The target is a YcfA family protein from the bacterial candidate phyla. Its site is a stretch of β-strands, with a short connecting loop and part of a helix, where nonpolar side chains lie among basic ones.

Target sequence: MPKIPTLKSREVEHILERAGFVFIRQKGSHRMYIQGMRAVVLPWHTKDLRKGTLSNIIARSGLSVEEFLNLR

The binder is an antibody Fv, which starts as: VH: EVQLVQSGAEVKKPGESLKISCKGSGYDSDHLYIGWVRQMPGKGLEWMGVILLWNSFTRYSPSFQGQVTISADKSISTAYLQWSSLKASDTAMYYCARIDFELDDEGYAVLMDVWGKGTTVTVSS VL: QSVLTQPPSASGTPGQRVTISCSGSSSNFGSYNFYWYQQLPGTAPKLFIYRADKRPSGVPDRFSGSKSGTSASLAISGLRSEDEADYYCAAEDYSRNTYVFGTGTKVTVL

Predicted complex (target, then binder):
């Protein structure tokens, strides 16, 4: 499995949008993105996302780590 | 106020093409998500796929990939279900449903809370 | 891959409690959000339960849902003649990016 780099919320949002996810709503510090029948909840702040959080987002996007990072 | 109006019943022969429609009304947003559901006579519900009208991005159920075309015209808030060559086994009721989303402190849900009345398609020789 | 299996039928007399099971073959990818739909004869389905145990506005509170692992249950308490319908569970199949309906249960009021 390729190593997961450090990414911020705006970088992840860009990747999700390029993967066809659409922003639906924000509640508190969390944004919801939808593609087909998949949903990803993205913490919205300026700090680096924790590795575990980012790993879960990638898994929920349905992309491999390589596919996800190629959409940067 | 949100409604989905489906096109009328169709009687066709095998090999003919067909395009049925699902028009949304009462929406304030371009984020109209429409799903299609088949119900063969006397059978259960089958998920066919979904389309986001805004960008026409589609996701088919694996069972229906390559069997039917889902498309949209966002300028008239309409989704379509289309066959290039009908088979007798396409005889069914076809429903469309609006997909909405809920996000709260407990999580999210994908909601099909508005349904069309259905379009009956009969394919016989 | 995901299959949601329901008993083909269930029955009760007015006032009784009827339960319907929904058993899924799970994926290791994400958790199931279970849904229940009522379909009265000749009509489109109607959403009755979402996220396993939540009711949309307008659905009577005698309808309740629950979840355990990859399985869900719908309970109808105080059964009424108007509850005679087909009931379908449903869930997202997250790994295949799709949605799945259960096999359906016909509820008969005796």
């Amino acid at each position: 499995m390729p190593k997961i780099p450090t990414l911020k919320s705006r970088e992840v949002e860009h990747i999700l949008e390029r993967a066809g996810f659409v922003f639906i709503r924000q509640k508190g510090s969390h944004r919801m993105y939808i593609q087909g029948m998949r949903a990803v909840v993205l913490p919205w702040h300026t700090k680096d996302l924790r590795k575990g959080t980012l790993s879960n987002i990638i898994a929920r996007s349905g992309l491999s780590v390589e596919e996800f990072l190629n959409l940067r | 106020e949100v409604q989905l109006v489906q096109s009328g019943a169709e009687v066709k022969k095998p090999g003919e093409s067909l395009k049925i429609s699902c028009k949304g009304s009462g929406y304030d947003s371009d984020h109209l998500y429409i799903g299609w559901v088949r119900q063969m006579p006397g059978k259960g519900l089958e998920w066919m796929g979904v389309i986001l009208l805004w960008n026409s991005f589609t996701r088919y159920s694996p069972s229906f990939q390559g069997q039917v075309t889902i498309s949209a015209d966002k300028s008239i808030s309409t989704a379509y279900l289309q066959w290039s060559s009908l088979k007798a086994s396409d005889t069914a009721m076809y429903y469309c449903a609006r997909i909405d989303f809920e996000l709260d402190d407990e999580g999210y849900a994908v909601l099909m809370d508005v349904w069309g009345k259905g379009t009956t398609v009969t394919v016989s020789s | 891959q995901s299959v949601l299996t329901q008993p083909p039928s269930a029955s009760g007399t007015p006032g009784q409690r009827v339960t319907i099971s929904c058993s899924g073959s799970s994926s290791n990818f994400g958790s199931y959000n279970f849904y229940w739909y009522q379909q009265l004869p000749g009509t489109a389905p109607k959403l009755f339960i979402y996220r396993a145990d939540k009711r949309p506005s307008g659905v009577p509170d005698r309808f309740s849902g629950s979840k355990s692992g990859t399985s869900a249950s719908l309970a109808i308490s105080g059964l009424r003649s108007e509850d005679e319908a087909d009931y379908y569970c449903a869930a997202e199949d997250y790994s295949r990016n799709t949605y799945v309906f259960g096999t359906g249960t016909k509820v008969t009021v005796l």

Numbering is sequential along each chain, and residues with no heavy-chain or light-chain label belong to the target. All structures and binding effects here come from computer modelling rather than measurement. Each step mutates the current lead, the best design so far, and is compared with it.

Light-chain N97 lies against target R38 and hydrogen-bonds to Q35 and the backbone of M37 and R38. What does light-chain N97→F do?

Result: The mutation is predicted to be deleterious. Phenylalanine touches Q35 and R38, and its backbone bonds to that of M37, but the ring cannot make asparagine's hydrogen bonds, which is the likely cost.

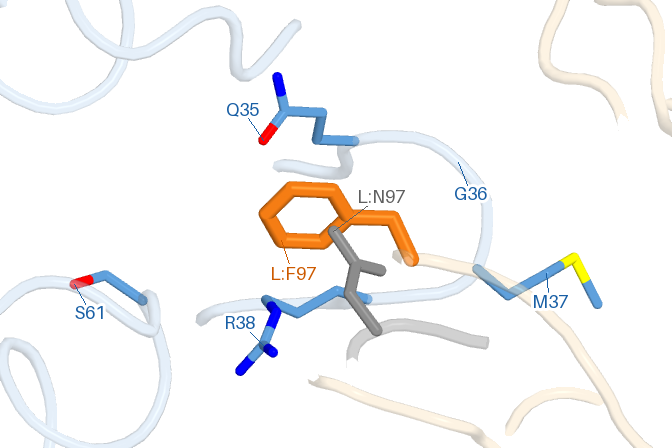
Light-chain N97→F, with the old side chain gray, the new one orange, and target Q35 to R38 and S61 blue. Here and below, any dashes link polar atoms that lie close in one sampled model; the text follows the consensus of the predictions, so the two can differ.

Heavy-chain F57 rests on Q35, while heavy-chain L111 has no stable contact with the target. How does heavy-chain F57→G/L111→Y fare?

Result: The pair is predicted to be beneficial and gives a new lead. Neither new residue holds a target contact. Elsewhere, heavy-chain L103 reaches H30 and heavy-chain V110 eases off M37. These shifts offer no clear explanation, and neither mutation can be credited alone.

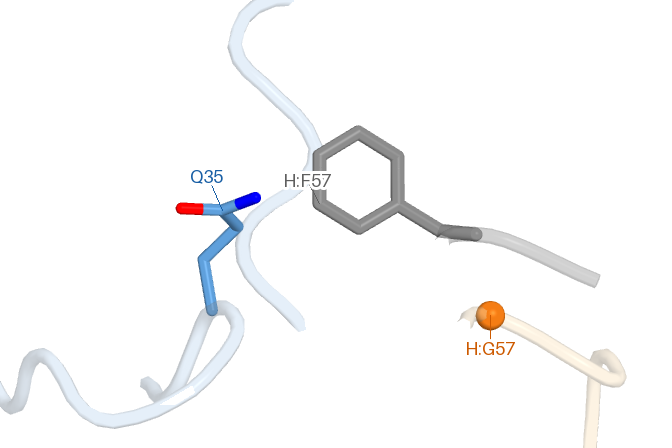
Heavy-chain F57→G beside target Q35.

In the current lead, light-chain S95 only grazes R38. What follows from light-chain S95→I?

Result: Predicted to be strongly beneficial, this mutation is carried forward. The residue now hydrogen-bonds to R38 through its backbone. Since the side chain adds no contact, branched isoleucine may work by steadying the loop in a shape that suits this bond.

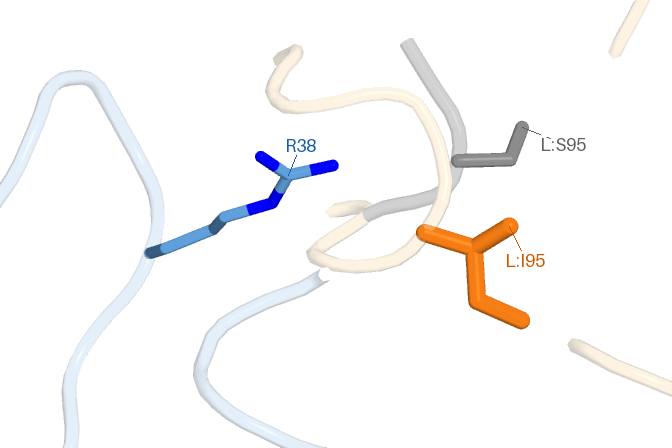
Light-chain S95→I beside target R38.

Heavy-chain L103, in CDR-H3, sits among R25, K27, H30, M32 and V41. How does this partly basic patch receive heavy-chain L103→E?

Result: The change is predicted to be deleterious. Of those contacts, glutamate keeps only M32. Arginine and lysine have long hydrocarbon stems, and nonpolar contact with the patch seems to matter more here than an opposite charge.

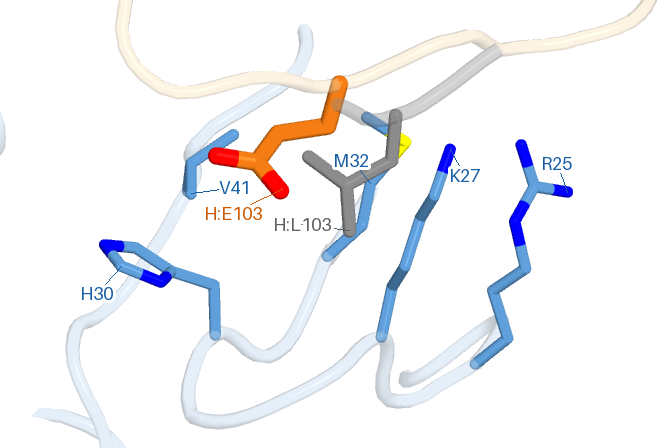
Heavy-chain L103→E with target R25, K27, H30, M32 and V41.

Heavy-chain F101 covers I24, M32 and I34 and bonds to R25 through its backbone, while heavy-chain L103 occupies its patch. Heavy-chain V110 skims M32, I34, M37 and A39, and light-chain Y99 meets M37. What comes of heavy-chain F101→S/L103→D/V110→I with light-chain Y99→R?

Result: Together they are predicted to be strongly deleterious. Serine bonds to R25 and touches M32 but leaves I24 and I34, and aspartate hardly reaches the patch. Isoleucine settles against I34, M37 and A39, and arginine still meets M37. Lost hydrophobic contact in CDR-H3 is a plausible cause.

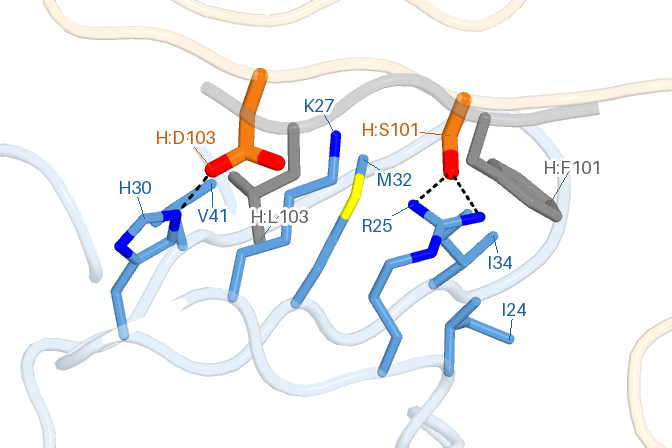
Heavy-chain F101→S/L103→D with target I24, R25, K27, H30, M32, I34 and V41.

The backbone of light-chain S31 hydrogen-bonds to R60 on the target helix. What is the effect of light-chain S31→R?

Result: It is predicted to be neutral, and the current lead stays. Arginine only brushes R60, suggesting that the lost bond contributes little.

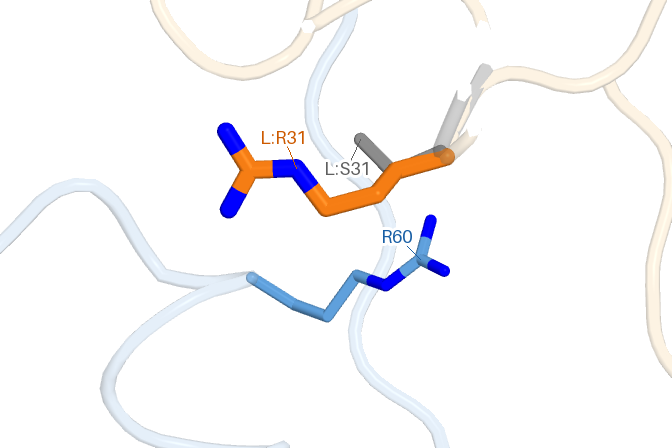
Light-chain S31→R beside target R60.

Light-chain R96 makes glancing contact with R38. Where does light-chain R96→Y leave the design?

Result: This step is also predicted to be neutral and is not kept. Tyrosine finds no lasting contact, so the side chain is probably peripheral to the interface.

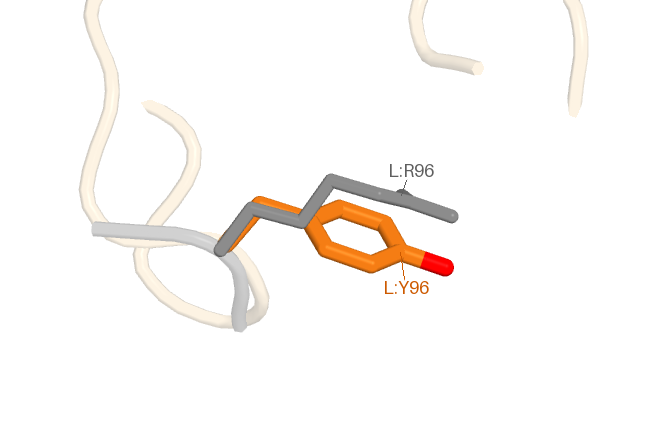
Light-chain R96→Y, with no target residue near enough to be drawn.

Light-chain N97 still bonds to Q35 and the backbone of M37 and R38. What happens when light-chain N97→Q moves its amide one carbon further out?

Result: The mutation is predicted to be strongly deleterious. Glutamine lies against Q35 and R38 with a backbone-to-backbone bond to M37, but the side-chain hydrogen bonds disappear. Apparently the amide must sit at just the distance asparagine provides.

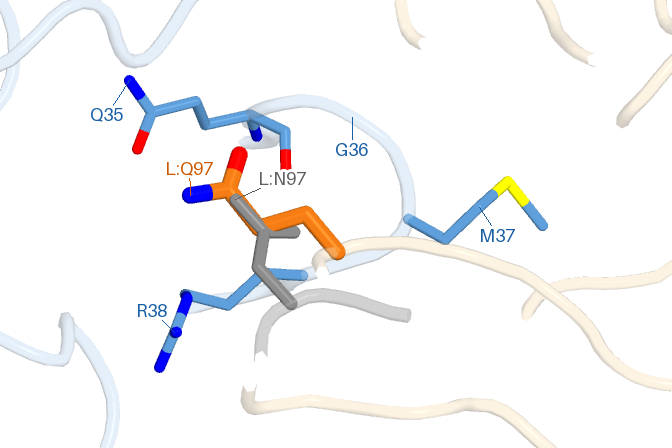
Light-chain N97→Q with target Q35, G36, M37 and R38.

Heavy-chain H31 touches I24 and bonds to the F23 backbone, heavy-chain L52 touches V22, and heavy-chain L103 fills its patch around M32. The backbone of light-chain I95 bonds to R38. What about heavy-chain H31→L/L52→F/L103→W with light-chain I95→Q?

Result: This combination is predicted to be deleterious. The new leucine loses hold of the target, while the other replacements keep their predecessors' partners. R60 even gains contact with heavy-chain Y108 and a salt bridge to light-chain E92. The cost might come from losing the histidine's contacts or the previously favorable isoleucine, but this step cannot separate the mutations.

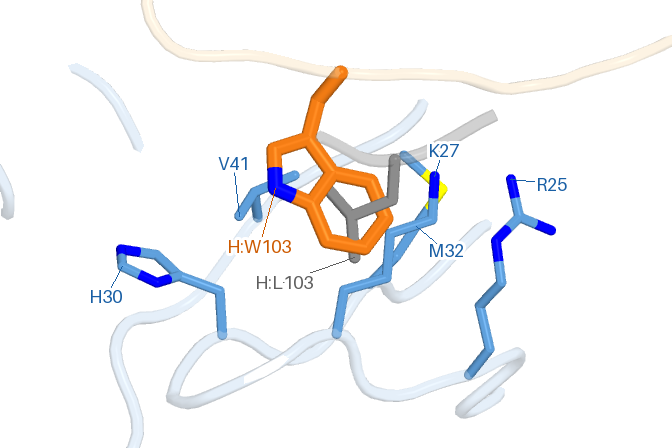
Heavy-chain L103→W with target R25, K27, H30, M32 and V41.

Threonine is small and polar. How does light-chain N97→T compare with the asparagine that bonds to Q35, M37 and R38?

Result: The swap is predicted to be strongly deleterious. Only contact with R38 remains, with no hydrogen bonds. A hydroxyl on a short, branched side chain probably cannot reach the partners that the amide spans.

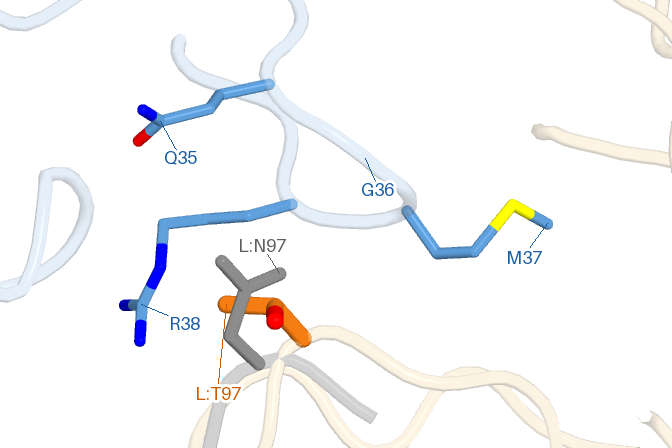
Light-chain N97→T with target Q35 to R38.

Heavy-chain D100 forms a salt bridge with R25, heavy-chain Y108 covers M32, A39 and V41 and bonds to R60, and heavy-chain A109 grazes M32. Light-chain Y94 leans on A59 and R60, its backbone bonded to R38. What do heavy-chain D100→Y/Y108→Q/A109→S and light-chain Y94→L do together?

Result: They are predicted to be strongly deleterious. The new tyrosine touches R25 without a salt bridge, and serine makes no stable contact. Glutamine bonds to R60 and the backbone of M37 and A39 but lacks the ring's packing, while leucine shifts from the helix to M37 and R38. The added hydrogen bonds seem not to repay the lost aromatic contacts and charge pair.

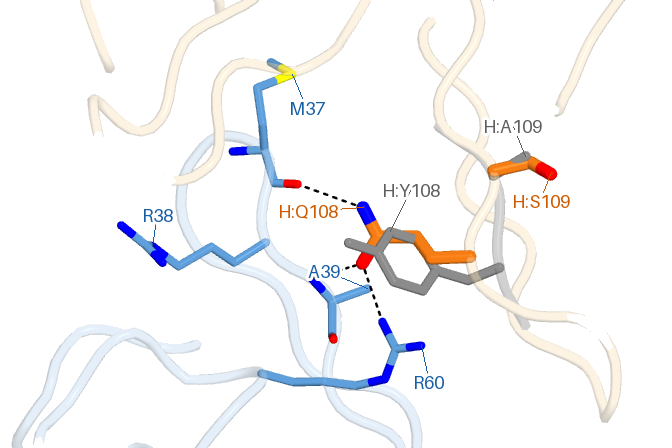
Heavy-chain Y108→Q/A109→S with target M37, R38, A39 and R60, the old binder overlaid on the new pose.

The current lead still has heavy-chain D100 paired with R25, heavy-chain L103 in its patch, heavy-chain V110 skimming the surface around M37, and light-chain Y94 on the helix. How does it respond to heavy-chain D100→I/L103→N/V110→F with light-chain Y94→F?

Result: The set is predicted to be deleterious. Isoleucine makes no stable contact, and asparagine only brushes M32 and V41. Heavy-chain F110 meets I34, M37, R38 and A39, while light-chain F94 meets R38, R60 and G62. Losing the salt bridge and the leucine's contacts may outweigh this new packing.

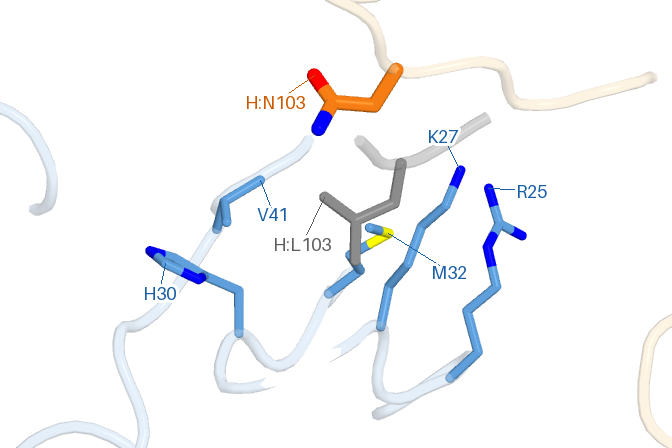
Heavy-chain L103→N with target R25, K27, H30, M32 and V41.

Heavy-chain H31 contacts F23 and I24, heavy-chain I99 touches M37, heavy-chain L103 covers its patch, and light-chain Y94 meets R38, A59 and R60. What follows from heavy-chain H31→R/I99→S/L103→D with light-chain Y94→P?

Result: This step is predicted to be strongly deleterious. Aspartate forms a salt bridge with R25 and keeps M32 and V41, but arginine merely grazes I24, serine leaves M37, and proline retains only the backbone bond to R38. Heavy-chain F101 and heavy-chain Y108 also lose contacts, so a broad loss of nonpolar packing is the likely cause.

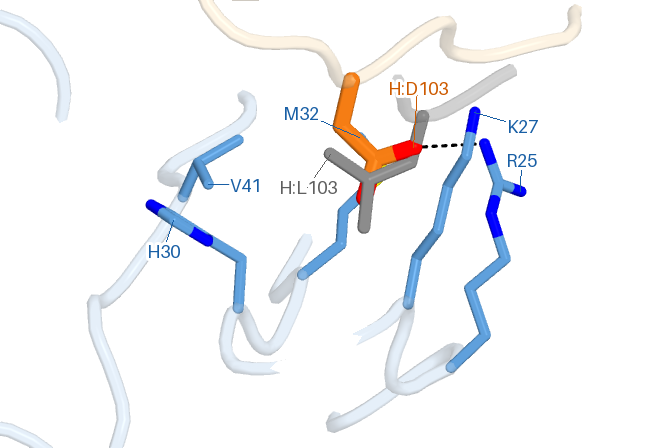
Heavy-chain L103→D with target R25, K27, H30, M32 and V41.

Tyrosine offers both a ring and a hydroxyl. What does light-chain N97→Y do in place of the amide bonded to Q35, M37 and R38?

Result: It is predicted to be strongly deleterious. Tyrosine touches Q35 and R38, bonds backbone to backbone with M37, and finds a hydrogen bond to the S61 backbone. That apparently cannot replace the asparagine's network, and light-chain I95 loses its bond to R38 too.

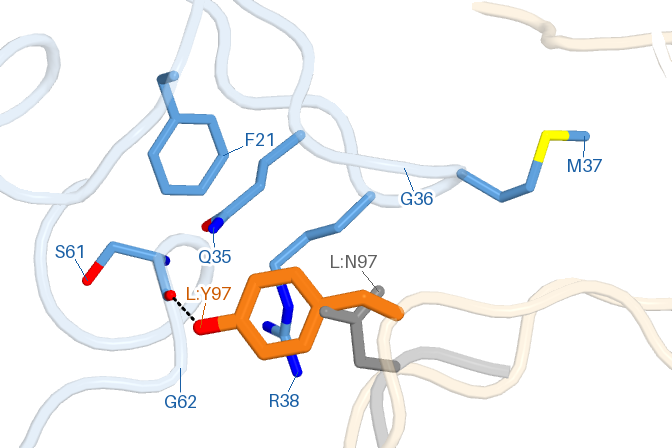
Light-chain N97→Y with target F21, Q35 to R38, S61 and G62.

Heavy-chain V50 lies against G36 and M37, on the same target turn that light-chain N97 hydrogen-bonds to. How does heavy-chain V50→N with light-chain N97→A fare?

Result: The two mutations are predicted to be strongly deleterious as a pair. The new asparagine scarcely reaches G36 and M37, and alanine touches only R38. The turn loses both packing and hydrogen bonds, and either loss could contribute.

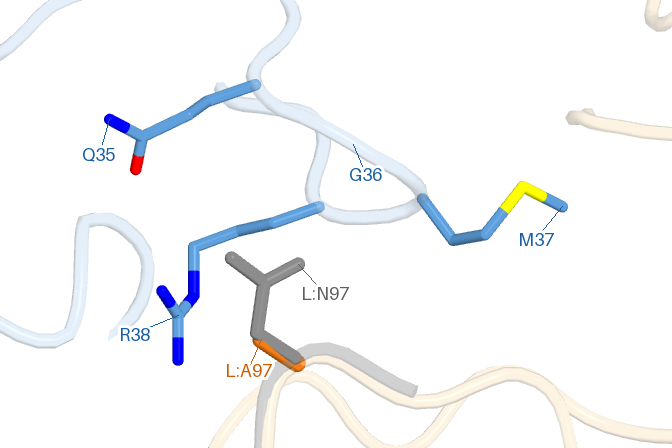
Light-chain N97→A with target Q35 to R38.

Heavy-chain Y33 rests on I34 and G36 and bonds to the G36 backbone. Heavy-chain E102 grazes M32, light-chain T98 grazes M37, and light-chain G30 has no stable contact. What comes of heavy-chain Y33→V/E102→D with light-chain G30→E/T98→I?

Result: The combination is predicted to be beneficial and becomes the current lead. Valine gives up the tyrosine's contacts and just brushes I24, while the other positions engage the target no more than before. Heavy-chain L52 moves from V22 to I34, heavy-chain F101 gains M37, and heavy-chain H31 leaves I24. Neighbors may settle better around the smaller residue, though no single mutation is isolated.

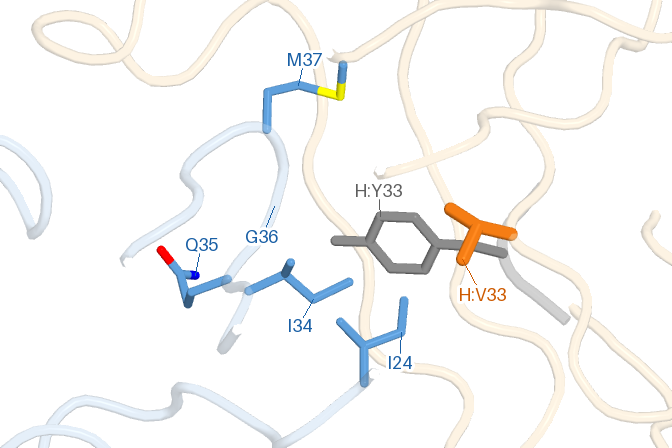
Heavy-chain Y33→V with target I24 and I34 to M37.

In this lead, the backbone of light-chain S31 still bonds to R60. What does light-chain S31→R do with a glutamate now next door?

Result: Once again it is predicted to be neutral and is left out. Arginine makes only faint contact with R60, so the bond seems dispensable in both backgrounds.

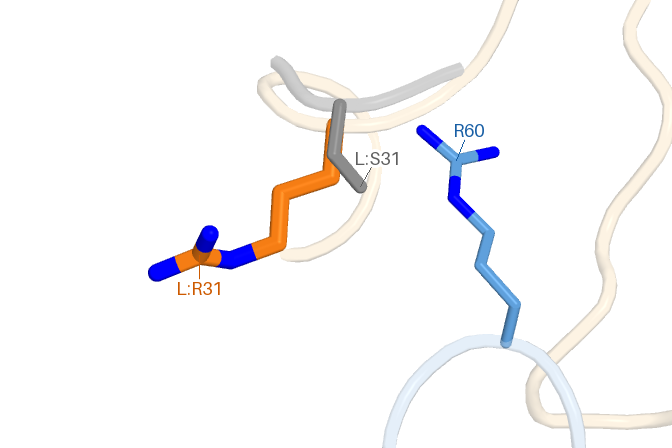
Light-chain S31→R near target R60.

Heavy-chain R59 touches G36, and light-chain N97 holds its bonds to Q35, M37 and R38. What is the effect of heavy-chain R59→H with light-chain N97→R?

Result: The pair is predicted to be deleterious. Histidine keeps the G36 contact. The new arginine bonds to Q35 and, through its backbone, to M37, but lacks the side-chain bonds to the target backbone and brings positive charge close to R38. Both features may hurt, although the histidine's share is unknown.

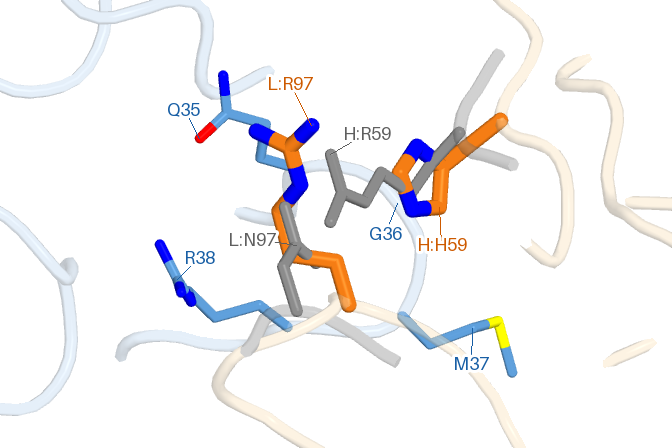
Light-chain N97→R and heavy-chain R59→H with target Q35 to R38.

The best design overall carries heavy-chain Y33→V/F57→G/E102→D/L111→Y and light-chain G30→E/S95→I/T98→I. Relative to the start, these mutations together are predicted to be strongly beneficial, and the interface is modelled with confidence.

Its sequence is: VH: EVQLVQSGAEVKKPGESLKISCKGSGYDSDHLVIGWVRQMPGKGLEWMGVILLWNSGTRYSPSFQGQVTISADKSISTAYLQWSSLKASDTAMYYCARIDFDLDDEGYAVYMDVWGKGTTVTVSS VL: QSVLTQPPSASGTPGQRVTISCSGSSSNFESYNFYWYQQLPGTAPKLFIYRADKRPSGVPDRFSGSKSGTSASLAISGLRSEDEADYYCAAEDYIRNIYVFGTGTKVTVL

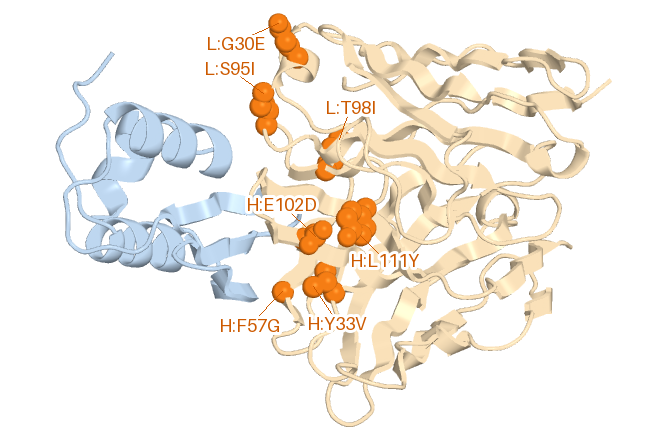
The whole final complex, with the target pale blue, the binder pale orange, and side chains that differ from the start as orange spheres.

What, then, does this target want from a binder? The predictions most clearly favor light-chain N97, whose short amide bonds to Q35 and the backbone of M37 and R38. Phenylalanine, tyrosine, glutamine and threonine each fare worse there on their own. Nearby, light-chain I95 is the only gain traced to a single mutation, perhaps through loop shape. Around target M37, the best design keeps a hydrophobic lining of heavy-chain W47, V50 and I99 together with light-chain Y99.

Across the strands, the predictions favor nonpolar and aromatic side chains at heavy-chain F101, L103 and Y108, with acidic heavy-chain D100 facing R25 and aromatic light-chain Y94 against the helix. Of these, only the leucine is tested alone. There seems to be more freedom at light-chain positions 31 and 96, and heavy-chain positions 33 and 57 can give up their rings within favorable combinations.

The changes to avoid are replacing the light-chain asparagine and trading the hydrophobic contacts of CDR-H3 for polar or acidic groups, even where the target's basic residues seem to invite them.